# Side-chain changes in a minibinder against an FeS assembly SUF system protein

The target is the FeS assembly SUF system protein from Desulfurococcales.

Target sequence: MVNEEEVKRKIIAILETIVDPEIGIDVYNLGMIYGIEVIDEKHVKIKMTLTTPICPLANVIPMMIVEELKSKLGIEADIELVYDPPWTPEMMTEKGRRIFKERYGYDLVEAYKSMYGSRTSSE

Starting binder sequence: RRLRSYRELYDLYVELAEGVWEVLKNIPESLRHRAERGFEEISAQLGIVFFEREISDEILRRIKRALREAEELGEYAEAYAEAARRIIRFLEGQ

In silico complex, binder last:
């Protein structure tokens, strides 16, 4: 019987080592991972997005995930790269939000809400 | 020559990005574009290496040029310049 929670924990630990080079925060705490589906102990599907889909190196990130899961855990990952919904700063974990603020000196989530808060209050 | 370790190069690229951020936090605004241009050039060359798995002399020349420009920014750029040196040493050792 597959222990899905244990497999997910191991995958998440690997994802937390893979830093988005444009933002400097790992792909998991940035909220780039939309879902992890455990097929069996050796096969998973990962639904994810990119924060800036036109960045030249952004497409290396899925490749790094596949390589790391295979080399570290013996897991074959099928990456589904999606752009709907588009990534937003609110998708960051609390840890990702804190790291962003420490690195850049402002709260990206608050800045994003300020921009869209006026829009959602309109008719 | 061929790229043998994606992970090591990826980690070095992350270090480069950290180094550029240190430059941008501390450098006079008038010089900021020079650091950004150097990072953009190295990023473009590493993109070629990641996708083609080949390391040409032209790639190395362009990265070394960006390093020399970073060294001209002085102490502000030390973390960035060191990260670029590590990338060059890594690519040459492949």
């Amino acid at each position: 019987m597959v222990n899905e929670e244990e497999v997910k924990r191991k995958i998440i630990a690997i994802l937390e080592t893979i830093v988005d080079p444009e933002i400097g925060i790992d792909v998991y705490n940035l909220g780039m991972i939309y879902g992890i589906e455990v097929i069996d102990e050796k096969h998973v599907k990962i639904k994810m997005t990119l924060t800036t889909p036109i960045c030249p190196l952004a497409n290396v990130i899925p490749m790094m995930i596949v390589e790391e899961l295979k080399s570290k855990l013996g897991i074959e990952a099928d990456i589904e790269l999606v752009y709907d919904p588009p990534w937003t700063p609110e998708m960051m974990t609390e840890k990702g939000r804190r790291i962003f603020k420490e690195r850049y000196g402002y709260d990206l989530v608050e800045a994003y809400k300020s921009m869209y808060g006026s829009r959602t209050s309109s008719e | 020559r061929r790229l043998r370790s994606y992970r090591e190069l990826y980690d070095l690229y992350v270090e480069l990005a950290e180094g550029v951020w240190e430059v941008l936090k501390n450098i006079p605004e008038s010089l900021r574009h020079r650091a950004e241009r150097g990072f953009e050039e190295i990023s473009a060359q590493l993109g070629i290496v990641f996708f083609e798995r080949e390391i040409s002399d032209e790639i190395l020349r362009r990265i070394k040029r960006a390093l020399r420009e970073a060294e001209e920014l002085g102490e502000y750029a030390e973390a960035y310049a060191e990260a670029a040196r590590r990338i060059i040493r890594f690519l040459e050792g492949q």

All structures and binding effects described here are predicted by computation rather than measured in a laboratory.

## R7S and W21L

Both changes lie in the binder's first helix. R7 hydrogen-bonds to target T17, rests against M64 and forms a salt bridge with E68, while binder W21 touches target Y104. After R7S and W21L, the predicted affinity is much lower, and the starting design remains the parent sequence. The variant cannot be placed reliably on the target. Serine is probably too short to replace arginine, but the two changes cannot be judged separately.

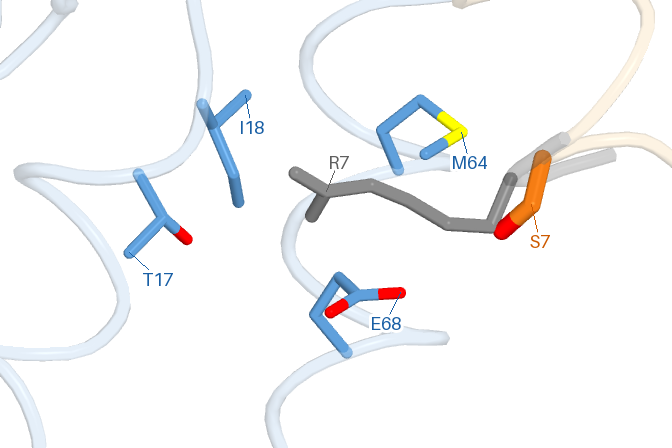
R7S beside target T17, I18, M64 and E68, with the old side chain in gray, the new one in orange and target residues in blue. These views use one predicted model apiece and draw its polar contacts as dashes; the text goes by what most predictions agree on, which may be fewer bonds.

## A17I

Binder A17, in helix 1, only grazes target P21. In terms of predicted binding, A17I is a step backward from the parent sequence. No dependable bound structure emerges, though a plausible reading is that a branched side chain needs more room than the proline ring leaves.

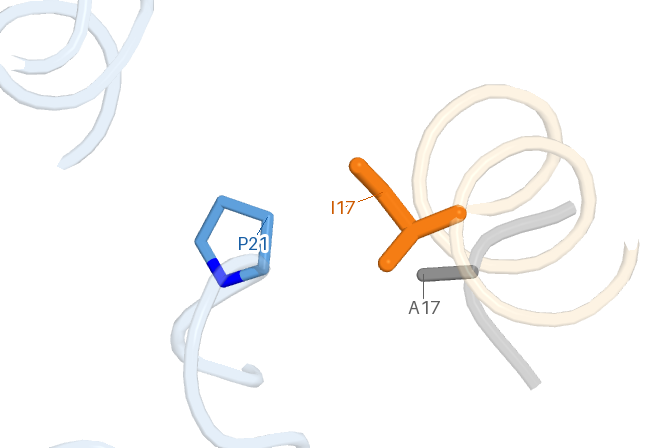
A17I beside target P21.

## Y10M

Binder Y10, in helix 1, lies among target I18, V19, P21, V60 and M64 and hydrogen-bonds to the V19 backbone. Bearing Y10M, the binder is predicted to bind less strongly, and its placement becomes uncertain. Methionine is hydrophobic but has neither the broad ring nor the hydroxyl, either of which this site may require.

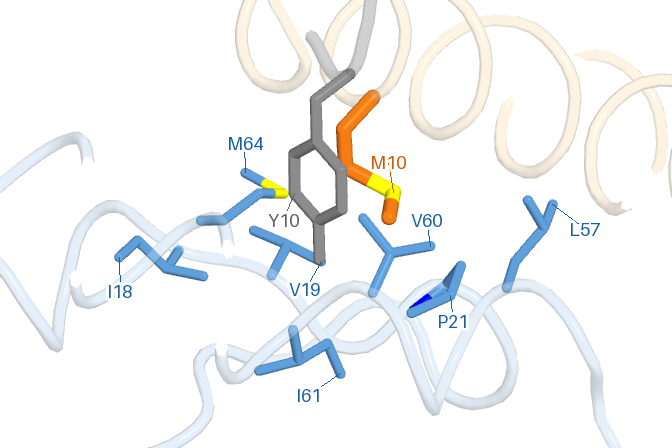
Y10M among target I18, V19, P21, V60 and M64.

## V14R

One helical turn farther along, binder V14 contacts V19 and P21 in a target loop. Changing it to arginine weakens predicted binding. The new contacts cannot be assigned with confidence, but a long, charged side chain is probably a poor match for this small nonpolar patch.

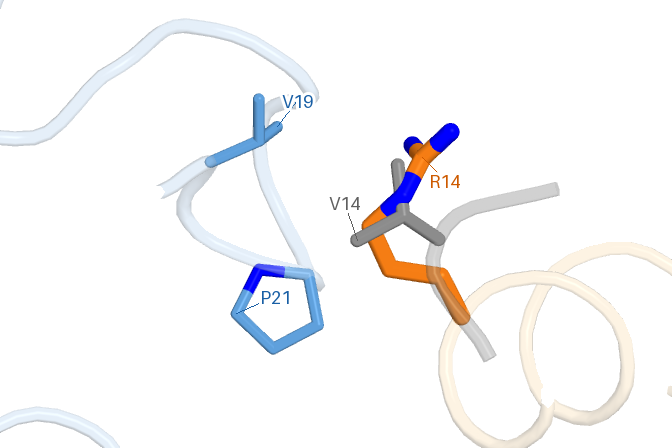
V14R beside target V19 and P21.

## Y6R

Binder Y6, early in helix 1, leans against E67 on a target helix. Taken on its own, Y6R appears to favor binding greatly in the predictions, and this variant becomes the parent sequence. R6 lies against target M63 and forms a salt bridge with E67, while binder A17 settles onto target P21. A flexible side chain may fit this surface better than a rigid ring. The charge also suits E67, though it need not be the source of the gain.

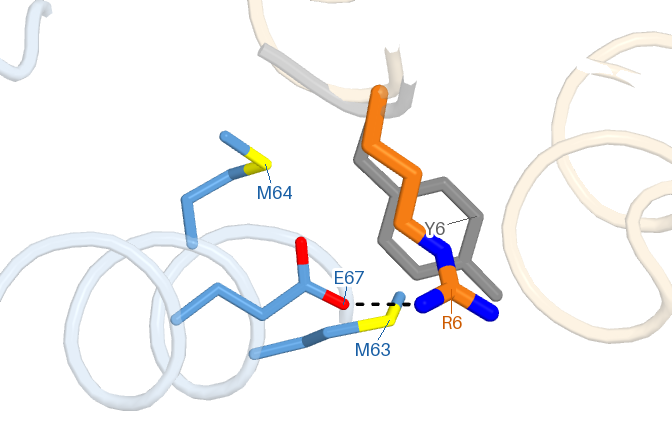
Y6R beside target M63, M64 and E67.

## R7F and F50Y

Binder R7 makes polar contacts with target T17 and E68, and binder F50, in helix 2, covers target L57 and V60. After R7F and F50Y, the computed affinity is much lower, with no well-defined binding arrangement. Phenylalanine cannot reproduce arginine's hydrogen bonds, and the added hydroxyl at position 50 may be unwelcome on a nonpolar surface. Either change could be responsible.

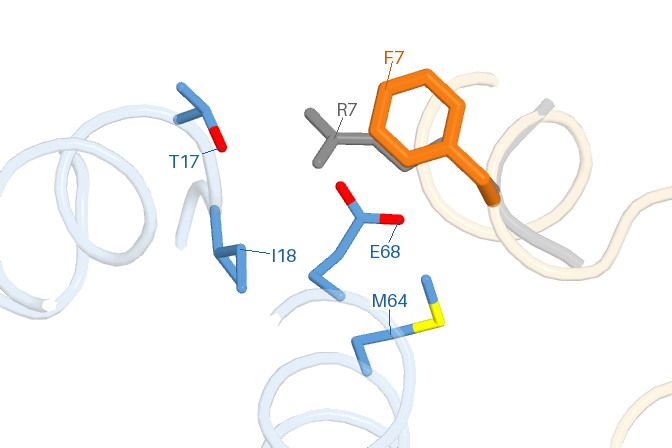
R7F, with the variant superimposed on the parent's bound position, beside target T17, I18, M64 and E68.

## H33R and R86K

Binder H33 in helix 2 and R86 in helix 4 have no persistent contact with the target. In terms of predicted binding, H33R with R86K is neither a gain nor a loss, and the parent sequence is kept. The new residues also stay clear of the target, which probably explains the tolerance.

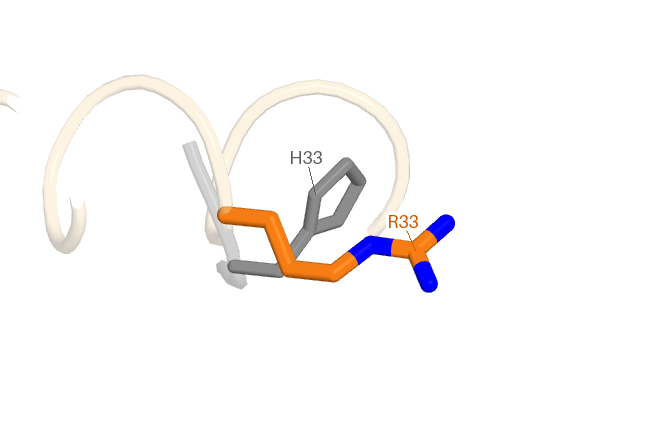
H33R, with no target residue near enough to be drawn.

## W21R

The ring of binder W21 rests against target Y104. Bearing W21R, the binder is expected to bind more strongly, and the change joins Y6R in the parent sequence. R21 still lies against Y104 and now hydrogen-bonds to it and to the backbone of target P21 and E22. Arginine's reach and hydrogen-bond donors seem to suit this loop, enough to outweigh a lost salt bridge between binder E18 and target R103.

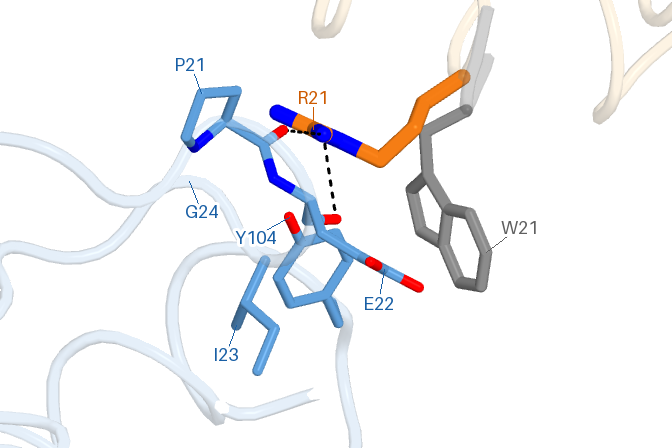
W21R beside target P21, E22, I23, G24 and Y104.

## R6E

Binder R6 touches target M63 and pairs with E67. Reversing its charge with R6E weakens modelled binding. The new carboxylate sits close to that of E67, so repulsion is a likely cause, perhaps along with the lost M63 contact.

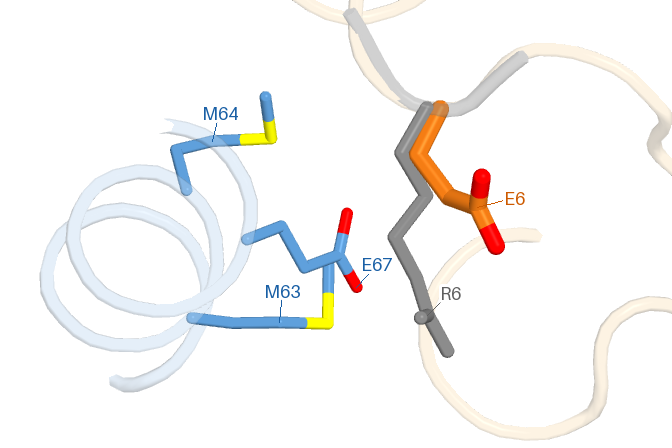
R6E beside target M63, M64 and E67.

## R6L

Here the same arginine, with its M63 contact and E67 salt bridge, gives way to leucine. Taken on its own, R6L appears neutral for predicted binding, and the parent sequence keeps R6. L6 lies against target M63, M64 and E67. The salt bridge therefore seems dispensable when an aliphatic side chain makes good contact with the methionines.

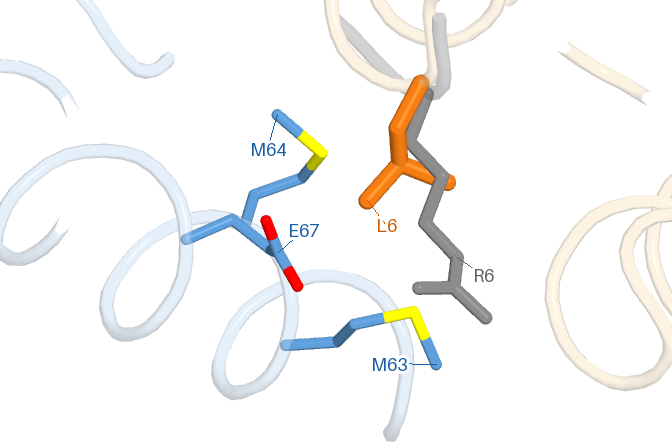
R6L beside target M63, M64 and E67.

## Y13V

Binder Y13, in helix 1, touches target P21 and L57. After Y13V, the predicted affinity is about the same, and the change is not carried forward. Valine reaches both residues, although binder R7 loses some packing against target E68. A modest nonpolar side chain apparently suffices at position 13.

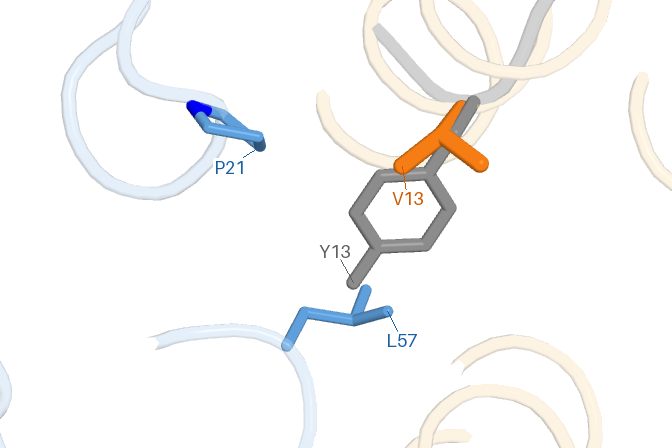
Y13V beside target P21 and L57.

## F51Y

In the parent sequence, F51 of helix 2 meets target N59 and M63. In terms of computed binding, F51Y is neither a gain nor a loss, so F51 stays. Tyrosine keeps the M63 contact and hydrogen-bonds to the N59 backbone. That bond may only repay the cost of removing water from the hydroxyl.

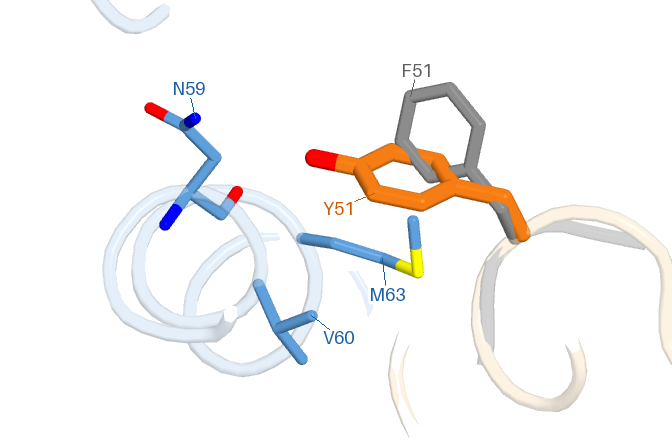
F51Y beside target N59, V60 and M63.

## R7Y

Binder R7 hydrogen-bonds to both the backbone and the side chain of target T17, lies along M64 and pairs with E68. Bearing R7Y, the binder is predicted to bind far less strongly. Tyrosine still touches M64 and E68, but the hydrogen bonds and salt bridge are gone. This isolated change suggests that packing alone cannot replace the polar interactions of R7.

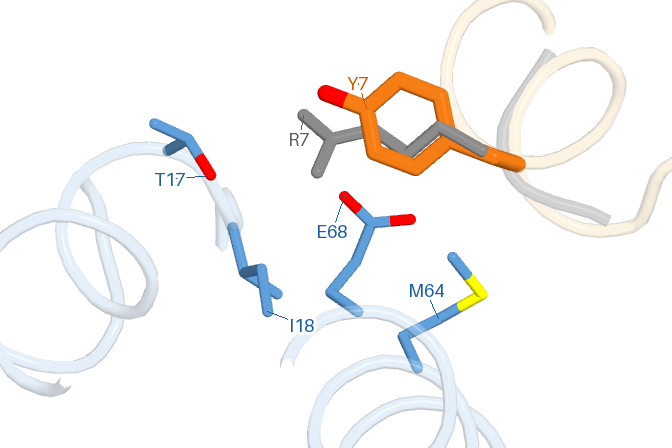
R7Y beside target T17, I18, M64 and E68.

## R7I and S43L

This variant replaces binder R7, the partner of target T17, M64 and E68, together with binder S43, which brushes target L57 from helix 2. The pair of changes weakens predicted binding. I7 touches target M64 and E68, L43 meets target L57, and binder R6 gains contact with target M64. The added packing probably fails to make up for the polar bonds of R7, although the effect of S43L is not isolated.

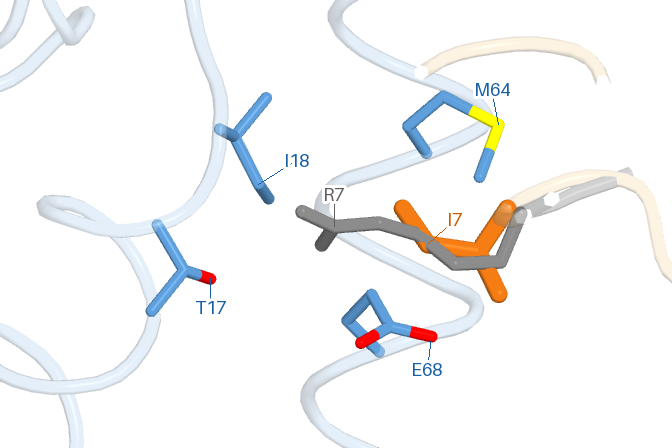
R7I beside target T17, I18, M64 and E68.

## A17G

In the current parent sequence, the methyl group of A17 rests on target P21. Taken on its own, A17G appears to disfavor binding in the model. Glycine scarcely reaches the proline and may also destabilize the helix. Since isoleucine fares poorly in the starting design, the position seems to call for a small side chain.

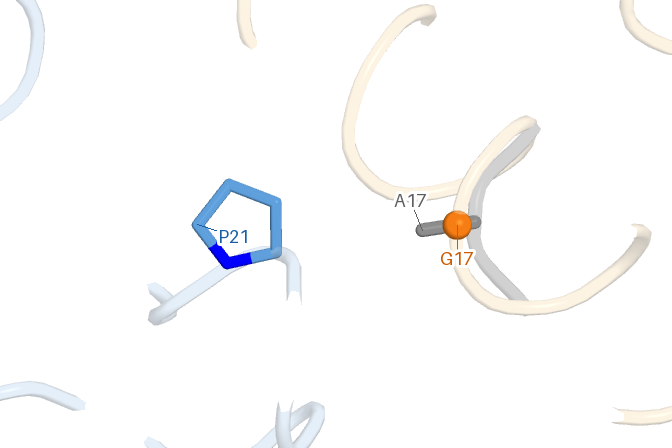
A17G beside target P21.

## R53Q

R53, in a binder loop, forms a salt bridge with target E67. After R53Q, the expected affinity is essentially unchanged, and the parent sequence keeps R53. Glutamine makes no lasting target contact. The lost bridge may be worth little because binder R6 also pairs with E67.

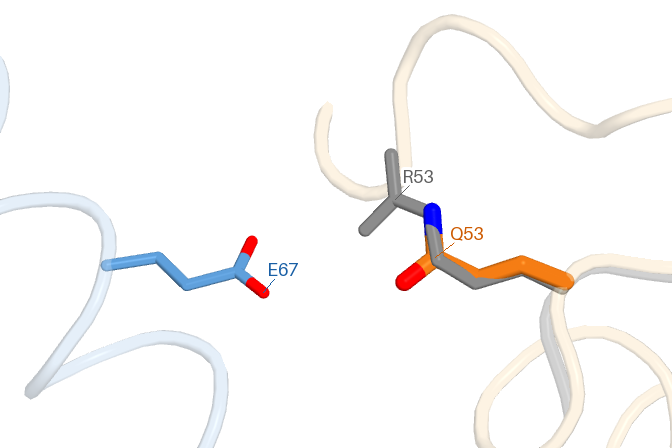
R53Q near target E67.

## V20R and S43D

Binder V20, in helix 1, has no regular contact with the target, and binder S43 only skims target L57. In terms of predicted binding, V20R with S43D is an improvement over the parent sequence, and both changes are kept. R20 forms a salt bridge with target E22, while D43 lies against target L57. The new charge pair is a plausible contributor, but neither change is tested alone, so the credit belongs to the combination.

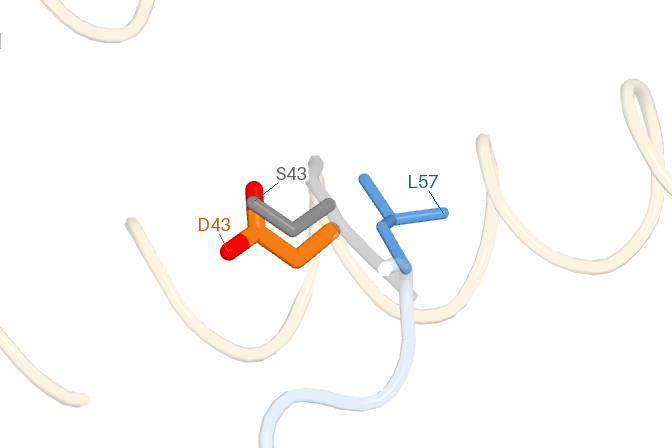
S43D beside target L57.

## The resulting design

The best design overall carries Y6R, V20R, W21R and S43D. It is predicted to bind far better than the starting design, and its interface is modelled with confidence.

Final binder sequence: RRLRSRRELYDLYVELAEGRREVLKNIPESLRHRAERGFEEIDAQLGIVFFEREISDEILRRIKRALREAEELGEYAEAYAEAARRIIRFLEGQ

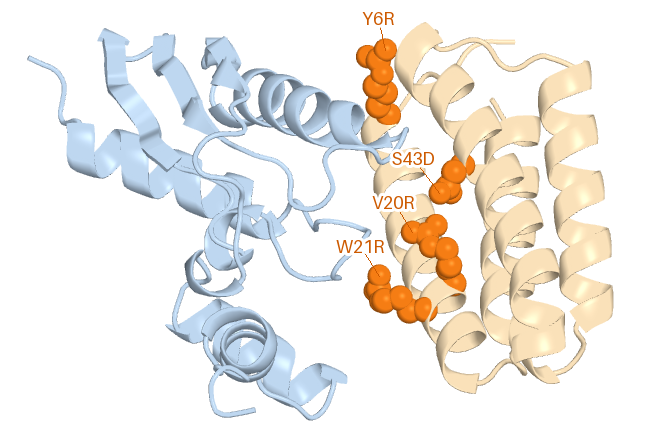
The final complex, with the target in pale blue, the binder in pale orange and the side chains that differ from the start as orange spheres.

## What the target asks of a binder

The predictions favor an interface carried mainly by binder helix 1. Position 7 is best served by arginine, which links target T17 and E68, and every variant that replaces it loses ground. At position 10, tyrosine is favored over methionine, probably because it both fills a hydrophobic site and bonds to the target V19 backbone. Near target P21, compact nonpolar residues do well: valine at 14 and alanine at 17. Position 13 accepts either tyrosine or valine.

Around this center, the predictions favor arginine at 21, where it reaches the target's loop backbone and Y104, and either arginine or leucine at 6, beside target M63 and E67. Arginine at 20, facing target E22, is favored in combination with aspartate at 43. From helix 2, F50 covers target L57 and V60, though its importance is not tested alone, and position 51 takes phenylalanine or tyrosine. The changes tried at 33, 53 and 86 matter little.

The choices to avoid, by these predictions, are an aromatic or aliphatic replacement for R7, glutamate or tyrosine at 6, arginine at 14, and isoleucine or glycine at 17. A hydrogen bond or salt bridge does not by itself promise a predicted gain, since its value appears to depend on where it sits and what it replaces.